# Shaping a minibinder against PemK

A leucine on a surface loop of PemK, a bacterial growth inhibitor, sits where two helices of a 74-residue minibinder close around it. Together with a neighbouring phenylalanine and another on a nearby helix, it forms a hydrophobic patch bordered by charged side chains.

Target sequence: MRRGDIILCALQGDYGKPRPAVVVQTDIVNETHESITLCPLTTHLIDASLFRISILPGKQSGLKQTSQVMVDKITSQKRVKLREKIGELTIDQLKKINAALRFWQDLN

Starting minibinder: MRRIRRVMRRLARRMPRPYHRAIRAVEELALETNATPQEVLSFLRFLAERIPFYRPIYRVYKEVFAEYEAEEQQ

This is the structural model for those sequences.
């Protein structure tokens, strides 16, 4: 499991159904730490592409619908709640996610 | 790239000092992502709808953006 992977995660409040999320945690700890830091994906698209990065469906992403990464909903989830990897971000998409996270978290 | 830097500097010159850190943060995001002035307009609208502090920034940016658009059509 690597940063930029799109995985299915069982999230509370959604009747336990898996939802896609992007791994944003450092690769150093992704195999051993009890929790994983994620940004959920949504199919509710808004016109803020600079911040809500759009990911197209397809083989690369593993998504069935166009989705946006919600960096403002960054969360930590128990490793046992993770299901399977379905795809991954492109390098360019991950670069944009990194920039959005720096803005949101005030890390400049 | 040079276009967004010019637009953001024009914005900053028209805004009081308390807004300058926020304007610089938006500029940095725009530069890192190679955002167009239109994409920044959409993002500032998103922020202003949710965060009152950004309302004056968005309002002035609309004026700067309109000037930029007129300049690009010449």
């Amino acid at each position: 499991m690597r940063r930029g992977d799109i995985i299915l995660c069982a999230l509370q409040g959604d009747y336990g159904k898996p939802r896609p999320a992007v791994v944003v945690q450092t690769d150093i700890v992704n195999e051993t730490h009890e929790s994983i830091t994620l940004c959920p994906l949504t199919t509710h698209l808004i016109d803020a592409s600079l911040f809500r990065i759009s990911i197209l469906p397809g083989k690369q992403s593993g998504l069935k619908q166009t989705s946006q990464v919600m960096v403002d909903k960054i969360t930590s989830q128990k490793r046992v709640k993770l299901r399977e990897k379905i795809g991954e971000l492109t390098i360019d998409q991950l670069k944009k996610i990194n920039a959005a996270l720096r803005f949101w978290q005030d890390l400049n | 790239m040079r276009r967004i830097r010019r637009v953001m500097r024009r914005l900053a010159r028209r805004m009081p000092r308390p807004y300058h850190r926020a304007i610089r943060a938006v500029e940095e995001l725009a530069l890192e992502t190679n955002a167009t002035p239109q994409e920044v307009l959409s993002f500032l609208r998103f922020l202003a709808e949710r965060i009152p502090f950004y309302r004056p920034i968005y309002r002035v940016y609309k004026e700067v953006f309109a000037e930029y658009e007129a300049e690009e059509q010449q």

All structures here are predicted, and every verdict on binding is inferred from them rather than measured.

That leucine is the target's L50, and the phenylalanines are F51 and F103. At the outset, binder helix 2 lies across target L50, A99 and F103, while binder helix 3 follows the target loop from I46 to F51. Salt bridges join binder R21, E32 and R45 to target D106, R102 and D47, respectively. Every mutation is made in the binder, and each mutant is compared with the parent sequence, meaning the best design up to that point.

## Helix 2 and the start of helix 3

Binder A25, in helix 2, rests against target F103. Is A25S predicted to be a better binder, a worse binder or an equivalent one?

About equivalent, so the parent sequence stays. Serine keeps the contact with F103, probably because it is close enough to alanine in size to fit the same space.

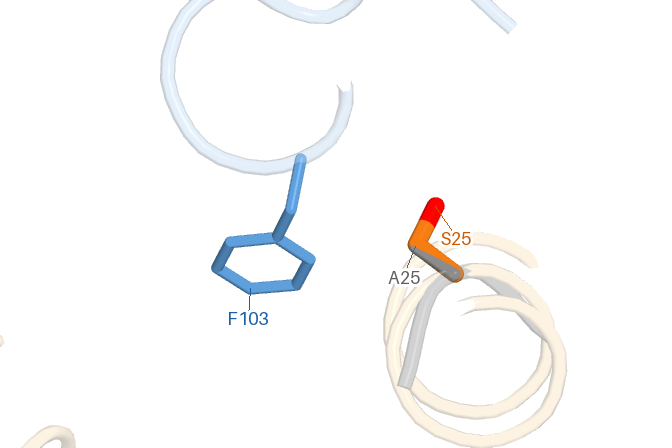
A25S beside target F103, with the old side chain in gray, the new one in orange and the target's residues in blue. Each close-up shows one of several predicted models, with close polar atoms joined by dashes; some don't hold up in repeat predictions, and the text doesn't count them.

Binder Q38, early in helix 3, has no lasting contact with the target. After Q38R, how well is the design expected to bind?

Probably about as well as before, and the mutation is not kept. Arginine finds no steady partner either, so the added charge appears to have little to act on.

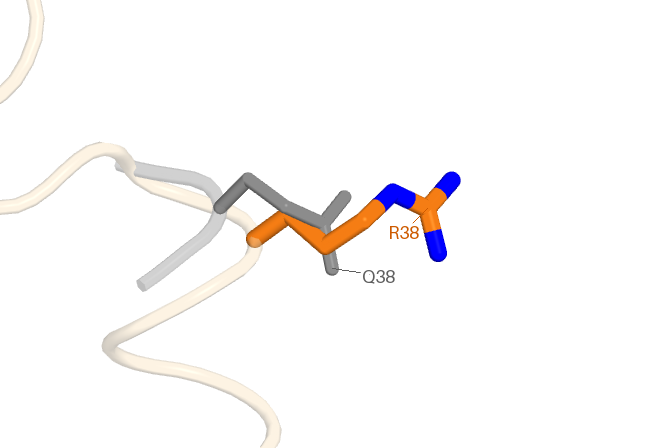
Q38R, with no target residue near enough to be drawn.

Binder T33, at the end of helix 2, leans on target L50. Would leaving T33Q out of a panel mean missing a better predicted binder?

Yes, its predicted binding is far better, and it becomes the parent sequence. Glutamine lies against target L50 and K96 and hydrogen-bonds to the backbone of both. Its extra length probably lets the amide bridge the target's loop and helix, which the short, branched threonine cannot do.

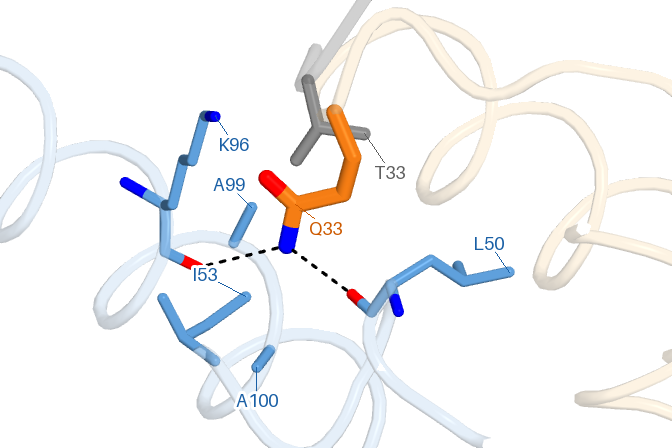
T33Q among target L50, I53, K96, A99 and A100.

## Helix 3 along the target loop

Binder S42 touches and hydrogen-bonds to target D47, while binder F43 sits against target L50, F51 and F103. Is the S42D and F43R double mutant likely to gain or lose predicted affinity?

It is likely to lose a great deal, and it is set aside. No reliable bound arrangement emerges, so there are no new contacts to read. Aspartate would face the like charge of D47, and arginine would bring a charge into the hydrophobic patch, but this mutant cannot separate the two effects.

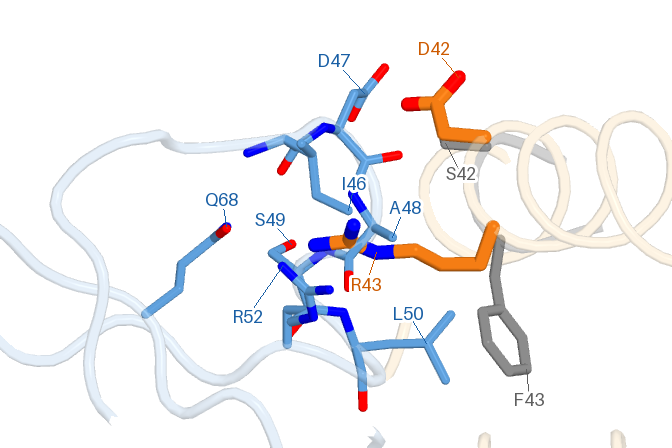
S42D and F43R overlaid on the parent's pose, near target D47, A48, S49, L50 and R52.

Binder S42 still has its hydrogen bond to target D47, and binder Y54, in helix 4, only grazes target F103. Does S42A with Y54D give a better, worse or equivalent predicted binder?

A much worse one, so the parent sequence stands. A42 touches D47 but cannot hydrogen-bond through its side chain, D54 has no steady target contact, and binder L47 loses touch with F103. The missing hydroxyl could be responsible, as could the loss of a tyrosine that may support the binder's own fold.

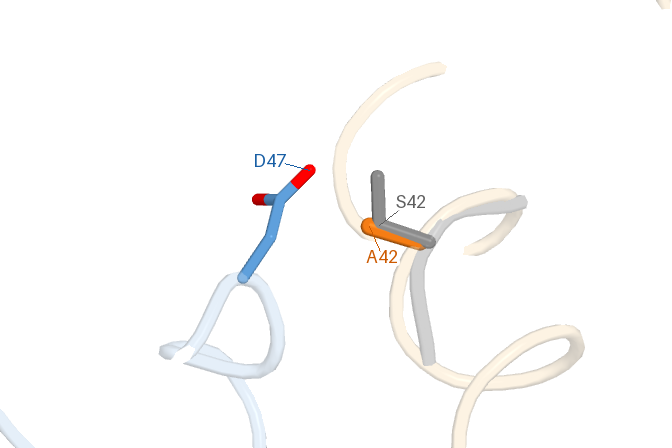
S42A next to target D47.

## The end of helix 2

Binder Q33 contacts target L50 and K96 and hydrogen-bonds to their backbones. After Q33S, how well should the design bind in the model?

Probably far less well, and glutamine stays. Serine merely brushes target L50, K96 and A99, the backbone hydrogen bonds disappear, and binder L47 comes away from target F103. A polar group evidently is not enough on a side chain this short.

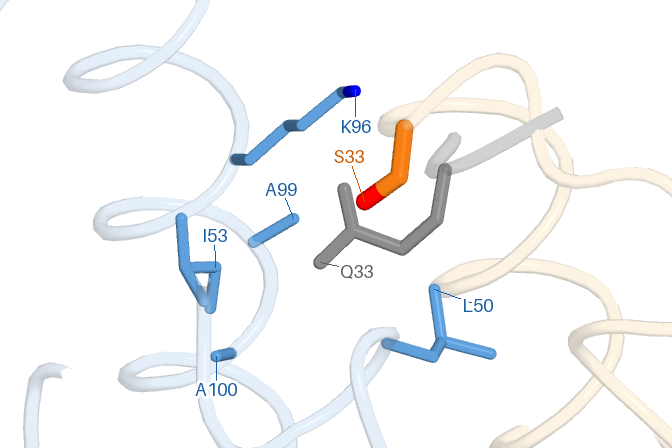
Q33S near target L50, I53, K96, A99 and A100.

Binder E28 makes only glancing contact with target N108, while binder Q33 spans target L50 and K96. Would skipping the E28D and Q33R double mutant mean missing a better predicted binder?

Yes, it is predicted to bind better, and both mutations enter the parent sequence. D28 has no steady target contact. R33 hydrogen-bonds to the backbone of target L50 and lies along L50, K96 and A99, despite the positive charge of K96. Binder F46 gains contact with target R52, and binder R50 also ends up near that like charge. Arginine's long reach is a plausible benefit, though neither mutation is tested alone.

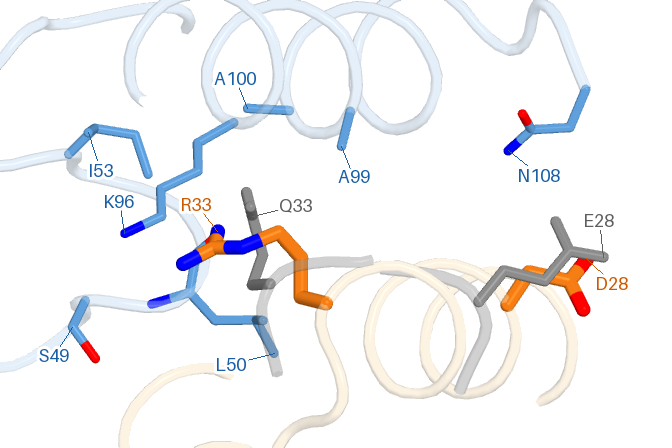
E28D and Q33R, with target S49, L50, K96, A99 and N108.

## The surface over L50 and F103

In this parent sequence, binder A25 still lies against target F103. Is A25S expected to gain or lose affinity here?

Likely neither: predicted affinity holds, and alanine is retained. Serine again keeps the F103 contact, which suggests that either small residue serves.

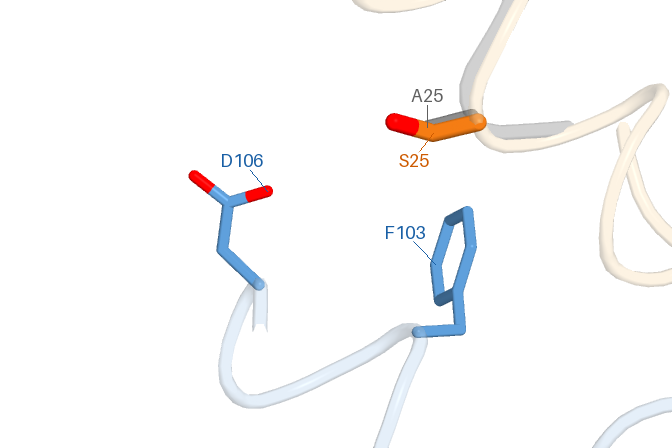
A25S with target F103 and D106.

Binder A25 meets target F103, and binder F43 meets target L50, F51 and F103. Is A25F with F43Y predicted to be better, worse or equivalent?

Far worse, and neither mutation is kept. The model cannot place this mutant on the target with confidence. A ring at position 25 may crowd F103, or the tyrosine hydroxyl may fit poorly in the hydrophobic patch; the pair does not show which.

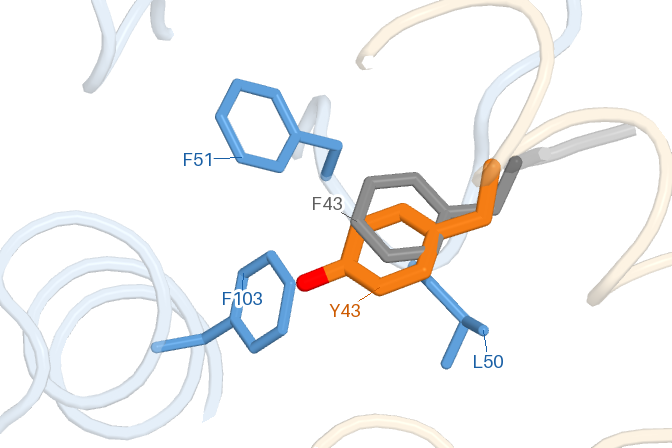
F43Y facing target L50, F51 and F103.

Binder F43 lays its ring against target L50, F51 and F103. After F43L alone, how well is the design predicted to bind?

Probably about as well as before, leaving the parent sequence unchanged. Leucine keeps L50 and F51 but no longer reaches F103. Target L50 gains a contact with binder E39 and loses the one with binder L29, and binder R50 moves away from target R52. The aromatic ring seems to be dispensable.

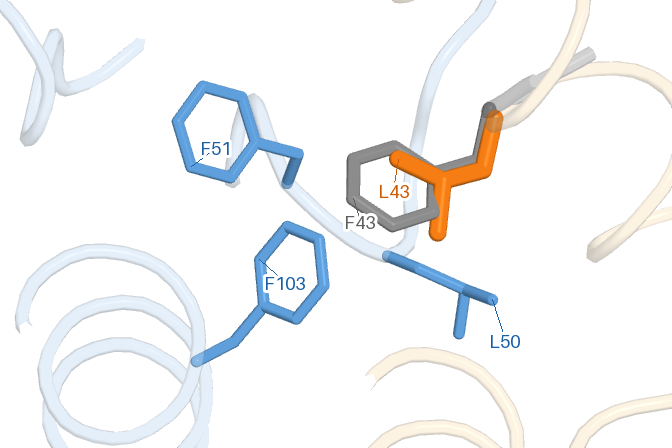
F43L facing target L50, F51 and F103.

Binder R33 runs along target L50, K96 and A99 and hydrogen-bonds to the L50 backbone. Would dropping R33Y from the panel cost us a better predicted binder?

No, predicted binding falls sharply, and arginine stays. The mutant has no dependable docked structure. Tyrosine is long and can donate a hydrogen bond, but its broad, rigid ring may not fit where a flexible chain does.

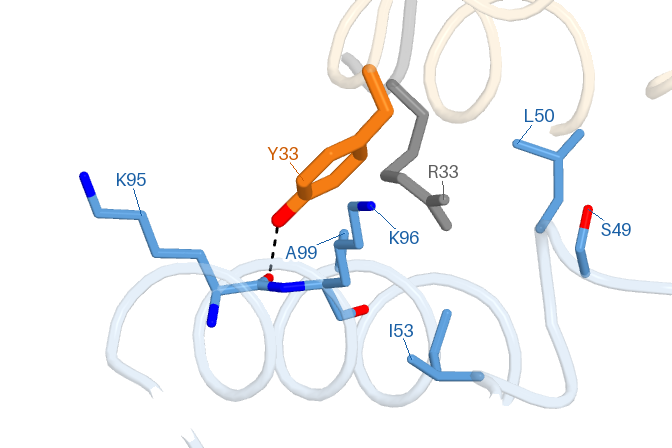
R33Y among target S49, L50, I53, K95, K96 and A99.

Binder A25 touches target F103, and binder L29 sits among target L50, A99 and F103. Is the A25W and L29K double mutant likely to gain or lose affinity in the prediction?

It is likely to lose heavily, and it is not carried forward. No trustworthy complex is predicted. Tryptophan adds great bulk next to F103, and lysine puts a charge in the middle of a nonpolar surface. Either could be enough.

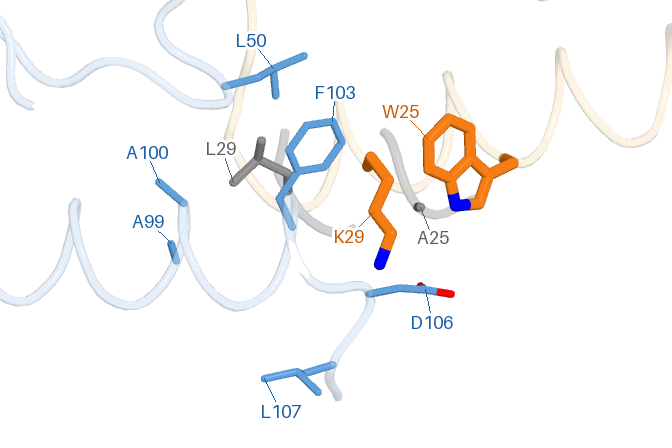
A25W and L29K, with target L50, A99, A100, F103 and D106.

Binder R33 reaches the backbone of target L50 and also touches K96 and A99. Does R33S make a better, worse or equivalent binder in the model?

A far worse one, so the parent sequence holds. Serine only skims those residues and makes no backbone hydrogen bond. Binder F46 loses target R52, and binder L47 loses target F103. Removing the like charge beside K96 apparently cannot make up for the lost reach.

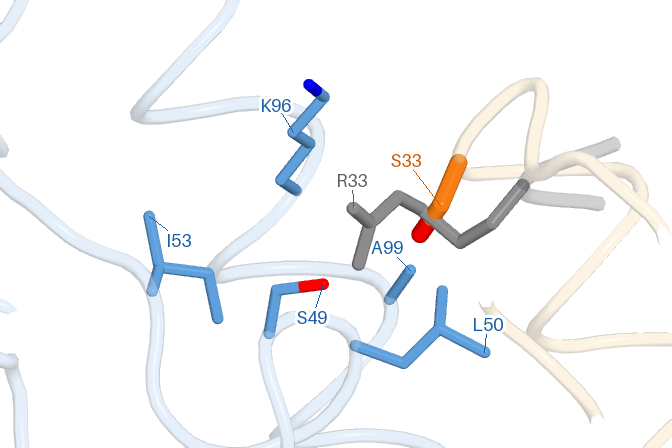
R33S near target S49, L50, I53, K96 and A99.

Binder F43 remains in contact with target L50, F51 and F103. After F43R on its own, how well is the design expected to bind?

Probably far less well, and the mutation is rejected. Again the model finds no convincing bound position. Arginine at 43 is therefore damaging without S42D, presumably because a long, charged side chain is hard to bury against L50 and F51. The effect of S42D itself remains unknown.

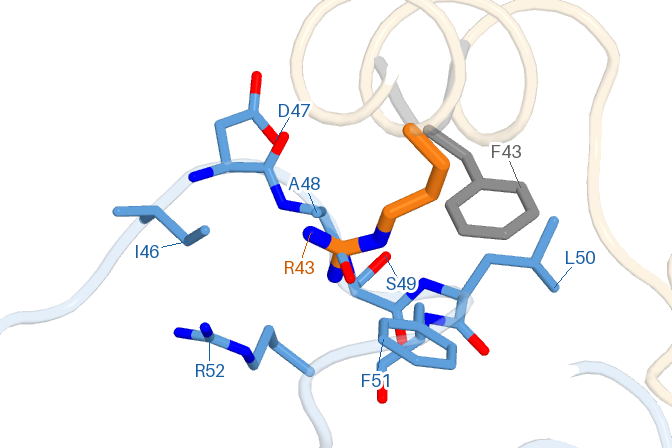
F43R overlaid on the parent's pose, near target D47, A48, S49, L50, F51 and R52.

Binder L29 contacts target L50, A99 and F103, and binder R33 contacts target L50, K96 and A99. Would passing over L29I with R33Q mean missing a better predicted binder?

No, predicted binding declines steeply, and the parent sequence is kept. I29 retains leucine's partners and adds target A100, while Q33 hydrogen-bonds to the L50 and K96 backbones. However, binder V26 loses target F103, and binder F46 loses target R52. The branched isoleucine may shift how helix 2 sits, but giving up arginine may also contribute.

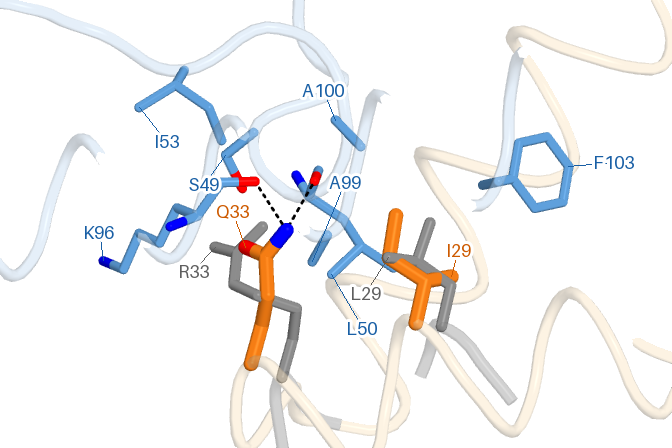
L29I and R33Q, with target L50, K96, A99, A100 and F103.

## Helix 3 beside F51

Binder F43 makes nonpolar contacts with target L50, F51 and F103. Is F43N expected to gain or lose affinity?

It is predicted to gain, and it becomes the parent sequence. Asparagine gives up F103 but nestles against target A48, L50 and F51, hydrogen-bonding to the backbone of S49 and L50. Binder L29 now reaches target F51, binder R33 hydrogen-bonds to the target S49 backbone, and binder F46 touches target D72. A compact, neutral amide probably suits this spot because it can pair with the loop's backbone, which the side chains of phenylalanine and leucine cannot.

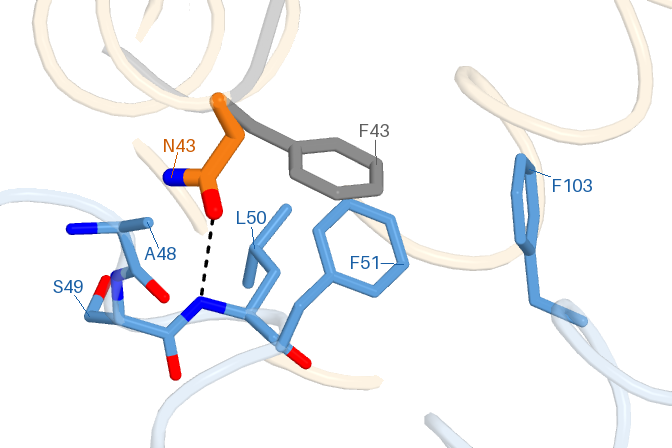
F43N with target A48, S49, L50, F51 and F103.

Binder L47 lies against target F51 and F103. Is L47F predicted to be a better, worse or equivalent binder?

Much worse, so leucine stays. Phenylalanine touches the same target residues, but its neighbours rearrange. Binder L29 and N43 lose their side-chain contact with target F51, and N43 trades its hydrogen bond to the S49 backbone for one to the F51 backbone. The larger ring probably disturbs an already close fit.

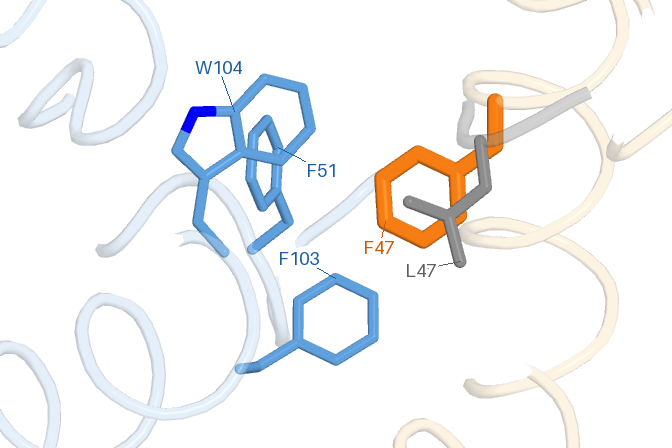
L47F near target F51, F103 and W104.

## The edges at K96 and D106

Binder R33 now hydrogen-bonds to the backbone of target S49 and lies against L50 and K96. After R33K, how well is the design predicted to bind?

Probably far less well, and arginine is retained. Lysine still touches L50 and K96, and it hydrogen-bonds to their backbones instead of that of S49. Glutamine makes similar contacts in T33Q, so the contacts alone do not explain the drop. Arginine's flat guanidinium group may simply fit this parent better.

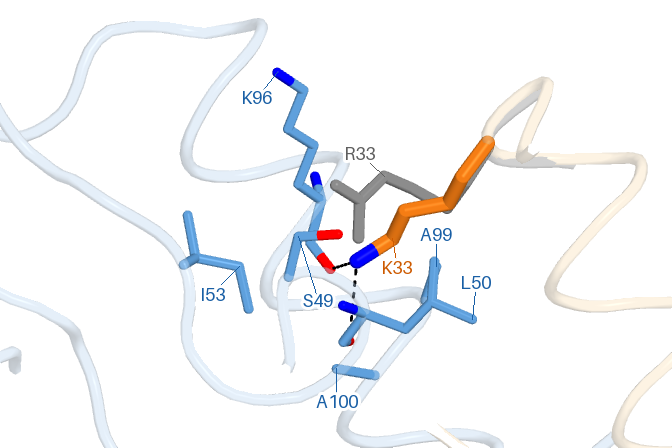
R33K among target S49, L50, I53, K96, A99 and A100.

Binder R21, in helix 2, forms a salt bridge with target D106. Would leaving out R21Y mean missing a better predicted binder?

No, it is predicted to bind about the same, and the parent sequence stays. Tyrosine rests against D106 and hydrogen-bonds to it, which apparently compensates for the lost charge pair.

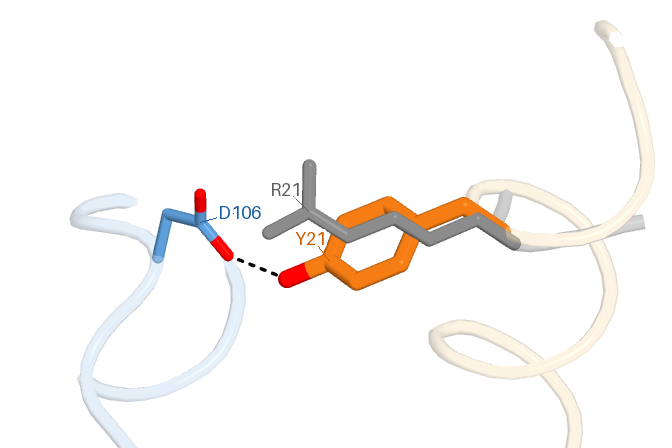
R21Y beside target D106.

## What PemK asks of a binder

The best design overall is the F43N mutant, which differs from the start by E28D, T33R and F43N. Its modelled interface is confident, and its predicted binding is far better than that of the starting design.

Final minibinder: MRRIRRVMRRLARRMPRPYHRAIRAVEDLALERNATPQEVLSNLRFLAERIPFYRPIYRVYKEVFAEYEAEEQQ

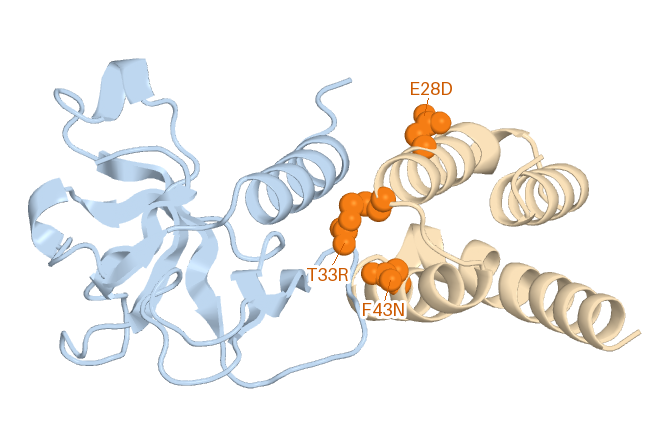
The whole final complex, with the target in pale blue, the binder in pale orange and the side chains that differ from the start as orange spheres.

The predictions favor a binder that covers target L50, F51 and F103 with nonpolar side chains while hydrogen-bonding to the loop backbone at S49 and L50. At binder position 33, they favor a long, flexible hydrogen-bond donor. Glutamine far outperforms threonine, and arginine, introduced with E28D, does better still. Serine, tyrosine and lysine all fare badly there, so neither length nor charge is sufficient. At binder position 43, asparagine is preferred, phenylalanine and leucine are workable, and arginine is best avoided.

Binder A25, V26, L29, F46 and L47 supply much of the nonpolar contact. The predictions favor leucine over phenylalanine at 47 and accept alanine or serine at 25. Large rings at 25, lysine or isoleucine at 29, aspartate or alanine at 42, tyrosine at 43 and aspartate at 54 appear only in poorly performing double mutants, so they are suspect without being individually convicted. The cautious choice is to keep L29, Y54 and the hydrogen bond from binder S42 to target D47.

At the rim, binder E32 pairs with target R102 and binder R50 with target D72, though neither is tested by mutation. Binder position 21 can meet target D106 with arginine or tyrosine, and arginine at binder position 38, away from the target, brings no predicted benefit.